The target is a DUF3126 family protein from Hyphomicrobiales.

Target sequence: MDRAELDRLQDYLRRMLNPEIGLATRARVENMAEVILGDEPIGRVTLDDEDGDRSFNVTVPIEMPAVNPNLNEAVRGKFGNQKLRVVPRPKKTDSSEIYLDDEYIAVLFRDDASGRSWTFEMAVLDIDLEPEE

Starting antibody Fv, numbered sequentially along each chain: VH: EVQLQQSGADLVKPGASVKLSCTASGFFIIFFINHWVKQRPEQGLEWIGRIIPFRSHTKYDPKFQGKATITTDTSSNTAYLQLSSLTSEDTAVYYCASRLLILTKRRDYWGQGTSVTVSS VL: DIQMTQSPASLSASVGETVTITCRASGNVGNLLAWYQQKQGKSPQLLVYSASKLADGVPSRFSGSGSGTQYSLKINSLQPEDFGSYYCQHRYNGTATFGGGTKLEIK

Backbone model:
């Protein structure tokens, strides 16, 4: 990832998820960045440049509280964003859809049978990062 | 396991339209860039176009602009190819193919193909 | 847009031989070049992406190389299951054009 691309992605994630999001890279770890919220690493971004529709896979672990589990509150709390909604899929207990207001933006996967560990996954494409006219 | 299942063979008349389907299982279609490919009998592969399902952004090869329309339905995990104003040149096998956006499995996936025959 | 010229159009070779198929792009495709194998009556299968990276499950006797406008697929030590058709494809700028294909026949 070059610096300009990383900056556009950071701006996008700030608009979609939280304005305090930062992206941090490490030397010799190419095509990957950490997602930082405040001073805390919360997840990662991985670049897929297999074709001209370059994409970024955003992955954030979500832990369910042991007391009064609520996926909406867990996701909203992780990102500090009350506009996020977790919508269960019909007949599927291992995954849910995530909306920002009414826009379908990501999927939430259950990591194991306990239901305590979940993973937020979002794909961002280059066309999503282009300035609106 | 990720699989792409395409609709069955079609026999259609010239001038008609046909809508082919490609249903993903084992993963979410919003993580697929869906491509469509044409192969006429005893001929090579021709790229038709692709769609980014979450945002419905499409690109087409100029030869198929106006002929083909690619759409998706995320609730049914299905992509569609509609072909209009059919002629004998449209007799072919049509493949859907997808690139998975989740990097832990870096695989292209191909459907089994759908045969379309345009009778004259 | 970018045209793909693939050669040879057909090729006969014996089991155990090494063959090379070439693909030339009319413009720089930035290593966004894939190779596919299609056996008769089957869907195409990805062999190589990003010019030189092998897809999962592809035997190491296959290798891709090249950059800019010139690319090659090499098949070492041909096996009977390698017969079929081979296609290059660029994936540059959100579009994807196939080469004309190479029919590989095993003697």
């Amino acid at each position: 990832m070059d610096r300009a691309e990383l900056d556009r992605l950071q701006d996008y994630l700030r608009r979609m998820l939280n304005p305090e999001i930062g992206l941090a890279t490490r030397a010799r770890v190419e095509n990957m960045a950490e997602v930082i919220l405040g001073d805390e690493p919360i997840g990662r971004v991985t670049l897929d440049d297999e074709d001209g529709d370059r994409s970024f896979n955003v992955t954030v672990p979500i832990e369910m509280p042991a007391v009064n589990p609520n996926l909406n509150e867990a996701v909203r709390g992780k990102f500090g964003n009350q506009k996020l909604r977790v919508v269960p899929r019909p007949k599927k207990t291992d995954s849910s859809e995530i909306y920002l207001d009414d826009e379908y933006i990501a999927v939430l996967f259950r990591d194991d049978a306990s239901g305590r560990s979940w993973t937020f996954e979002m794909a961002v494409l280059d066309i999503d990062l282009e300035p609106e006219e | 396991e990720v699989q792409l299942q395409q609709s069955g063979a079609d026999l259609v008349k010239p001038g008609a339209s046909v809508k082919l389907s490609c249903t993903a299982s084992g993963f979410f279609i919003i993580f697929f860039i869906n491509h469509w490919v044409k192969q006429r009998p005893e001929q090579g592969l021709e790229w038709i176009g692709r769609i980014i399902p979450f945002r419905s952004h499409t690109k087409y090869d100029p030869k198929f602009q106006g002929k083909a329309t690619i759409t998706t339905d995320t609730s049914s995990n299905t992509a569609y190819l509609q072909l209009s104003s059919l002629t004998s040149e449209d007799t072919a096998v049509y493949y859907c193919a997808s690139r998975l956006l989740i990097l832990t499995k870096r695989r292209d996936y191909w459907g089994q193909g759908t045969s379309v025959t345009v009778s004259s | 847009d970018i045209q793909m010229t693939q050669s040879p159009a057909s090729l006969s070779a014996s089991v155990g031989e090494t063959v090379t198929i070439t693909c030339r792009a009319s413009g720089n495709v930035g290593n966004l070049l894939a190779w596919y194998q299609q056996k008769q009556g089957k869907s195409p299968q990805l062999l190589v992406y990003s010019a030189s990276k092998l897809a999962d499950g592809v035997p190491s006797r296959f290798s891709g190389s090249g950059s800019g406008t010139q690319y090659s697929l090499k098949i070492n030590s041909l096996q009977p299951e390698d017969f079929g058709s081979y296609y290059c494809q660029h994936r540059y700028n959100g579009t994807a054009t196939f080469g004309g294909g190479t029919k590989l026949e095993i003697k």

All structures and binding outcomes here come from computation, not measurement.

What do heavy-chain I52D, F54Y and R55M do together? In the starting design, our baseline, I52 rests against target L125, F54 grazes target Y104, and R55 forms a salt bridge with target D128.

Prediction: The mutant binds far worse, with no reliable docking. Placing a charge beside a leucine and giving up a salt bridge are both plausible costs.

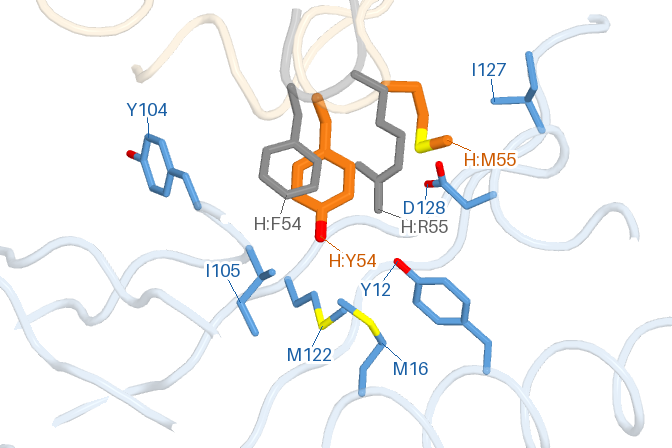
Heavy-chain R55M and F54Y overlaid on the baseline pose near target Y104, I127 and D128, with old side chains gray, new ones orange and target residues blue. Each close-up shows one of several predicted models, with close polar atoms joined by dashes; the text goes by what most predictions agree on, which may be fewer bonds.

How about heavy-chain I33Y, R50K and R99S? I33 touches target D53 and L125, R50 pairs with D53, and R99 forms salt bridges with target D48 and D51.

Prediction: This mutant underperforms badly in silico and finds no convincing pose. Serine cannot replace arginine's charge beside the target's acidic loop, though the other substitutions may contribute.

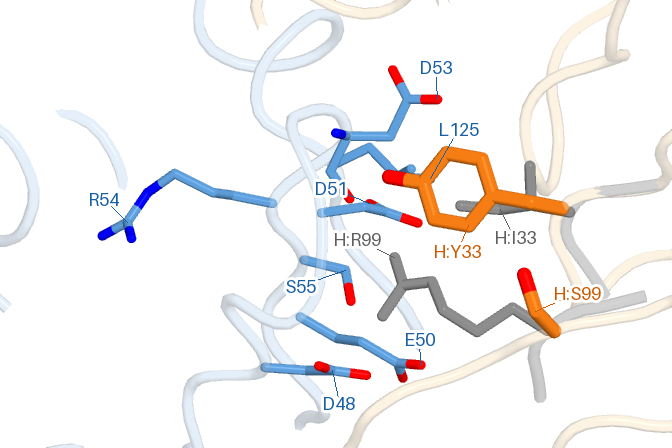
Heavy-chain R99S and I33Y overlaid on the baseline pose near target D48, D51, D53 and L125.

What happens with light-chain R91S alone? This CDR-L3 arginine lies against target D51 and makes a backbone hydrogen bond with target G52.

Prediction: Binding is worse. The backbone bond survives but the D51 contact goes, which may outweigh salt bridges gained elsewhere.

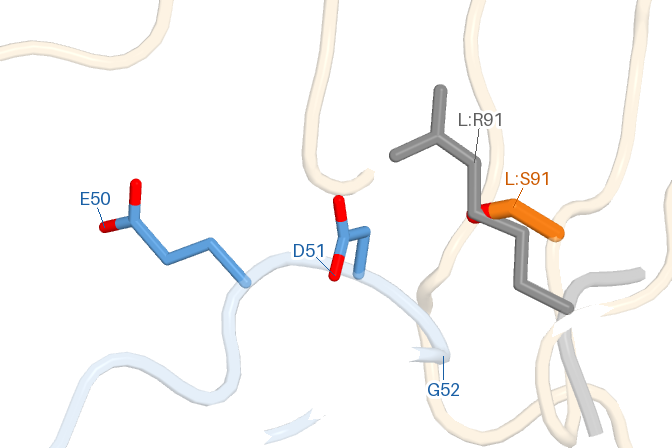
Light-chain R91S beside target E50, D51 and G52.

Can heavy-chain R99W pair with light-chain Y49H? R99 engages target D48, D51 and the D53 backbone, while framework Y49 meets target E50.

Prediction: The pair binds much worse, and its placement is uncertain. A bulky, neutral tryptophan probably suits those carboxylates poorly, but Y49H could share the blame.

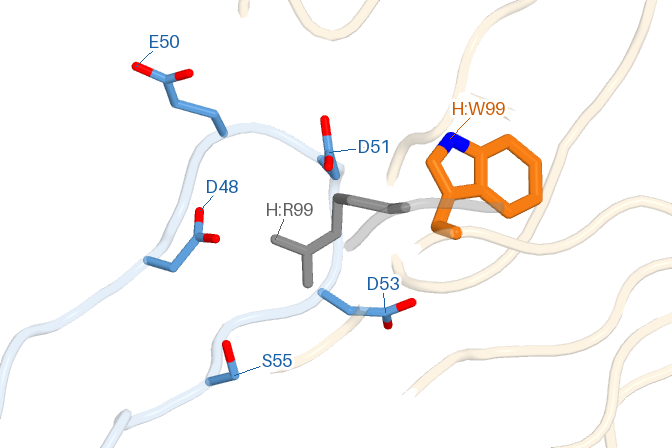
Heavy-chain R99W with target D48, D51 and D53.

What about heavy-chain R50T, R55N and R99L? These arginines form salt bridges with target D53, D128 and D48/D51, respectively.

Prediction: The mutant falls far below the baseline in silico, without a dependable pose. Stripping so much positive charge from opposite these aspartates is the likely cause.

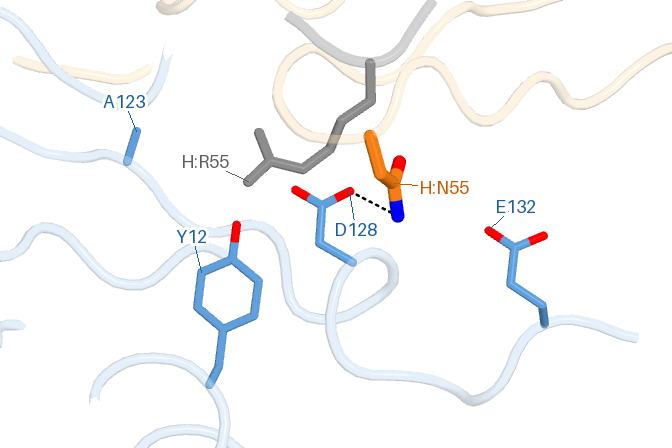
Heavy-chain R55N with target A123 and D128.

How do heavy-chain F54N and light-chain N93D fare? The old residues only brush target Y104 and G52, respectively.

Prediction: This mutant binds better and becomes the baseline. N54 has no consistent target contact, D93 still skims G52, and heavy-chain F28 picks up target E97. These small shifts do not clearly explain the gain or assign it to either substitution.

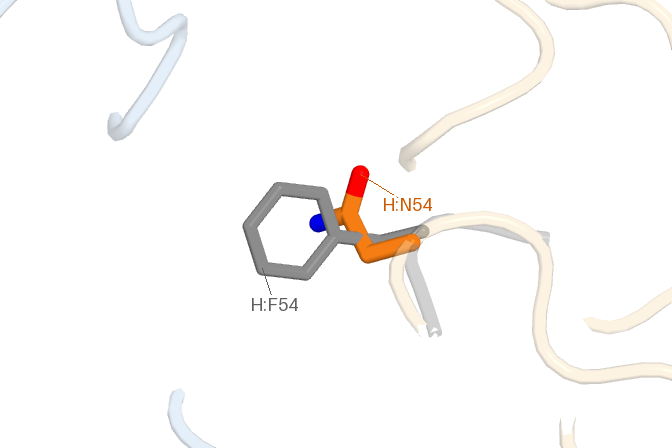
Heavy-chain F54N, with the old binder overlaid on the new pose and no target residue close enough to draw.

Does heavy-chain F32L matter? This CDR-H1 phenylalanine has no lasting contact with the target.

Prediction: It outperforms the baseline in silico and is carried forward. L32 also stays clear of the target, but heavy-chain F28 and F31 gain contact with target F109, and I30 with target A106, while F28 leaves E97. The smaller residue may help its neighbours settle onto the hydrophobic strands.

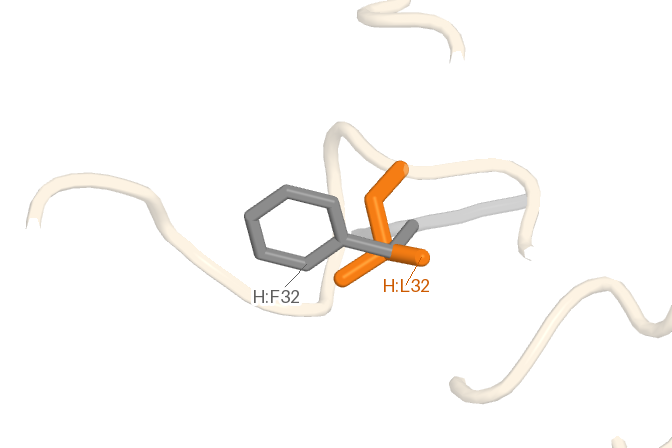
Heavy-chain F32L, with no target residue close enough to draw.

What if heavy-chain L103P joins light-chain L32Y and R91S? L103 touches target T46 and D48, light-chain L32 touches target E50 and D51, and R91 meets target D51 and G52.

Prediction: The combination binds better, giving a new baseline. P103 sits against target N57, and S91 keeps the D51 and G52 contacts. Y32 hydrogen-bonds to target D49 and spreads across E50, D51 and R54, plausibly because a hydroxyl-bearing ring suits this polar loop. No substitution can claim sole credit, and since R91S underperformed alone, it either depends on context or is offset by its partners.

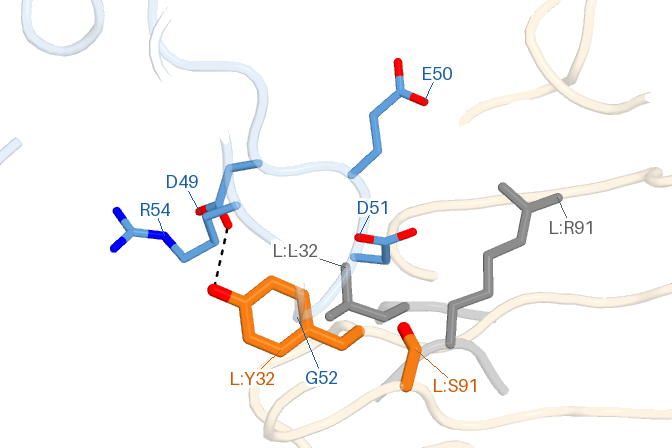
Light-chain L32Y and R91S beside target D49, E50, D51, G52 and R54.

Where do heavy-chain F28P, H57N and T104Y lead? F28 spans target R89, S95, V107 and F109, H57 touches target I127, and T104 has no regular target contact.

Prediction: The mutant binds far worse. P28 retains only V107, N57 still meets I127, and the new tyrosine finds no steady partner. Losing the broad aromatic surface at position 28 probably contributes.

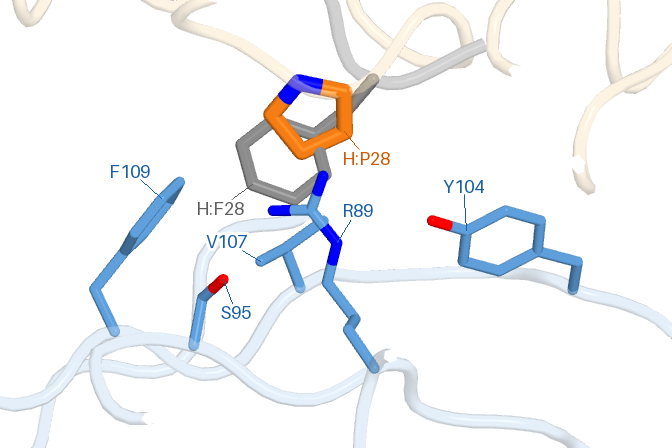
Heavy-chain F28P with target R89, S95, V107 and F109.

What follows from heavy-chain I102L and R107G? In CDR-H3, I102 rests on target F109, and R107 just reaches target E50.

Prediction: Binding drops sharply in silico. L102 trades F109 for target E121, G107 loses touch, and heavy-chain I29, I30 and F31 each shed hydrophobic contact. Altered CDR-H3 shape may be unsettling CDR-H1.

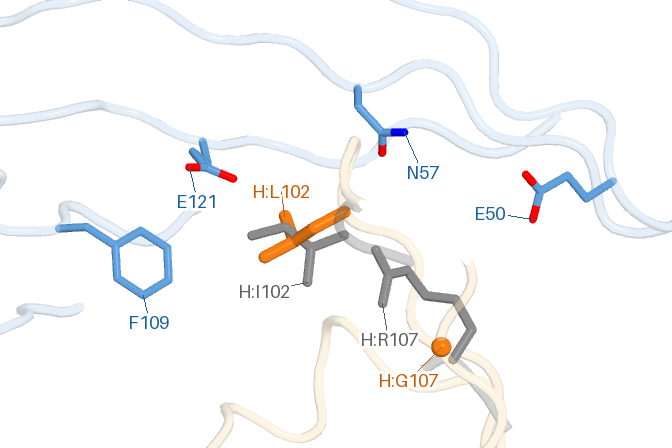
Heavy-chain I102L and R107G with target E50, F109 and E121.

How does heavy-chain I102L behave alongside I30M and N54L? I102 contacts target F109, I30 covers target Y104, A106 and V107, and N54 grazes Y104.

Prediction: This mutant binds much worse. L102 touches F109 and target E121, and L54 remains marginal. M30 keeps only Y104, while heavy-chain F28 loses target S95, V107 and F109, suggesting that hydrophobicity needs the matching shape here.

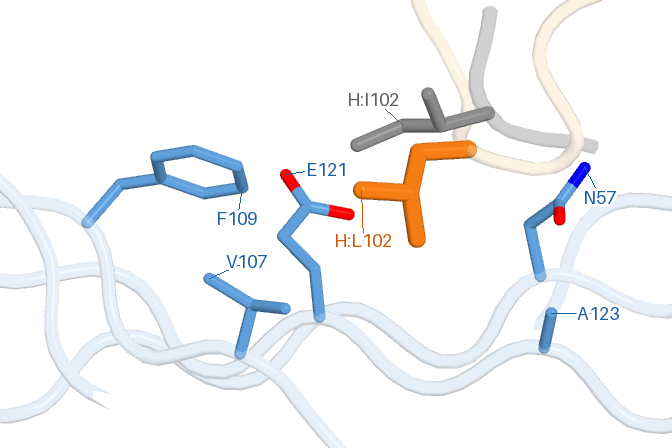
Heavy-chain I102L with target V107, F109 and E121.

What about heavy-chain N54L with T104Y? N54 skims target Y104, and T104 makes no stable contact.

Prediction: The pair underperforms by a wide margin in silico. L54 brushes target Y104 and A123, and the new tyrosine reaches target F109. CDR-H1 contacts reshuffle, with F28 losing F109 and I30 losing target A106, so the added bulk may disturb the existing fit.

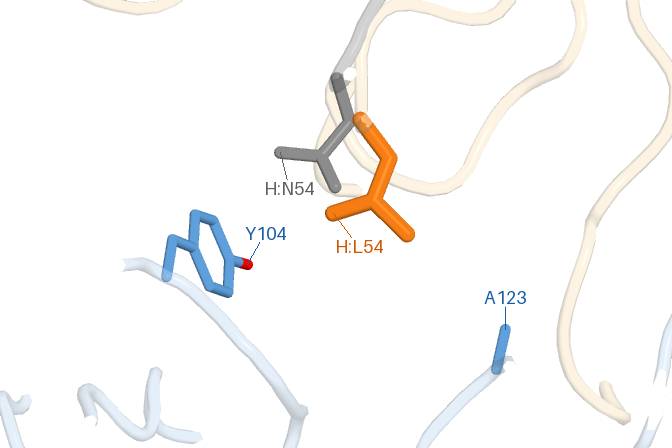
Heavy-chain N54L with target Y104 and A123.

What do heavy-chain R55V and L101M bring? R55 hydrogen-bonds to the target's A123 backbone, lies along L125 and I127, and pairs with D128. L101 touches target A123 and L125.

Prediction: The mutant binds far worse and has no trustworthy pose. Valine lacks arginine's reach and charge, a likely cost, although L101M is not tested separately.

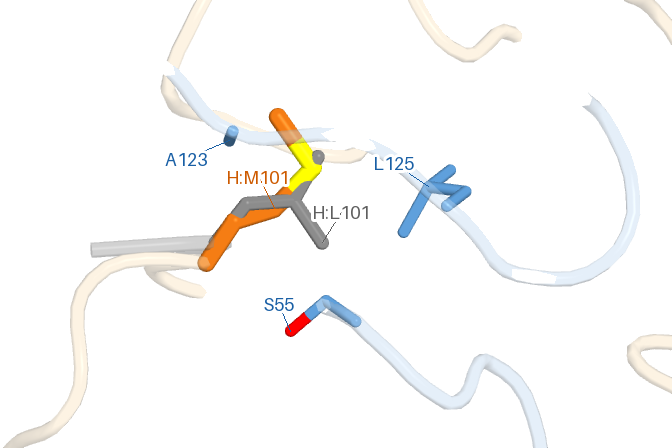
Heavy-chain L101M with target S55, A123 and L125.

And heavy-chain T104Y by itself? The threonine has no consistent partner on the target.

Prediction: It binds worse. The tyrosine gains no steady partner either, so contacts do not explain the decline.

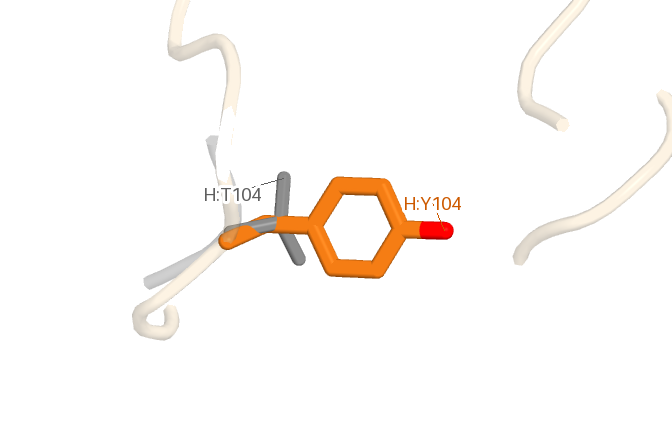
Heavy-chain T104Y, with no target residue close enough to draw.

The best design overall carries heavy-chain F32L, F54N and L103P with light-chain L32Y, R91S and N93D. It is predicted to bind far better than the start, with a confidently modelled interface.

Final sequence: VH: EVQLQQSGADLVKPGASVKLSCTASGFFIIFLINHWVKQRPEQGLEWIGRIIPNRSHTKYDPKFQGKATITTDTSSNTAYLQLSSLTSEDTAVYYCASRLLIPTKRRDYWGQGTSVTVSS VL: DIQMTQSPASLSASVGETVTITCRASGNVGNYLAWYQQKQGKSPQLLVYSASKLADGVPSRFSGSGSGTQYSLKINSLQPEDFGSYYCQHSYDGTATFGGGTKLEIK

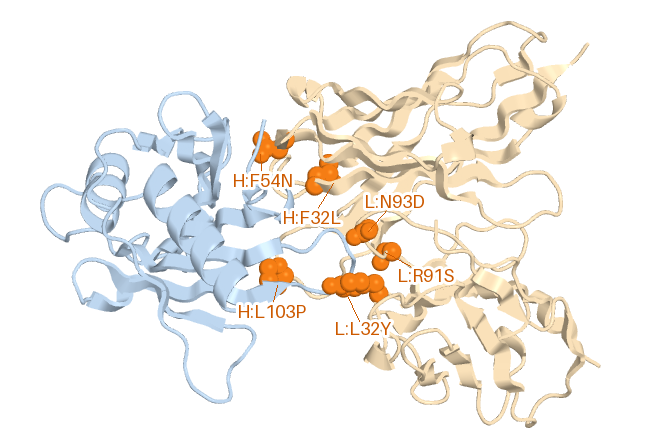
The final complex, with the target pale blue, the binder pale orange and side chains that differ from the start as orange spheres.

For this target, the predictions favor closely fitted hydrophobic side chains over the strands bearing Y104, A106, V107, F109, A123 and L125. Heavy-chain F28 and F31 supply aromatic surface, while I29, I30, I52, L101 and I102 supply branched aliphatic groups. Leucine is preferred to phenylalanine at heavy-chain 32, apparently for indirect reasons.

They also favor arginines opposite the target's aspartates: heavy-chain R50 at D53, R99 at D48 and D51, and R55 at D128. Light-chain Y32 and Y49 lay tyrosine rings against the acidic loop, and S91 holds a backbone bond to target G52.

The predictions argue against tyrosine at heavy-chain 104, and against light-chain R91S alone in the starting design. Replacing those heavy-chain arginines, changing heavy-chain F28, I30 or I102, and putting leucine at heavy-chain 54 also look risky, though each is tested only in combination.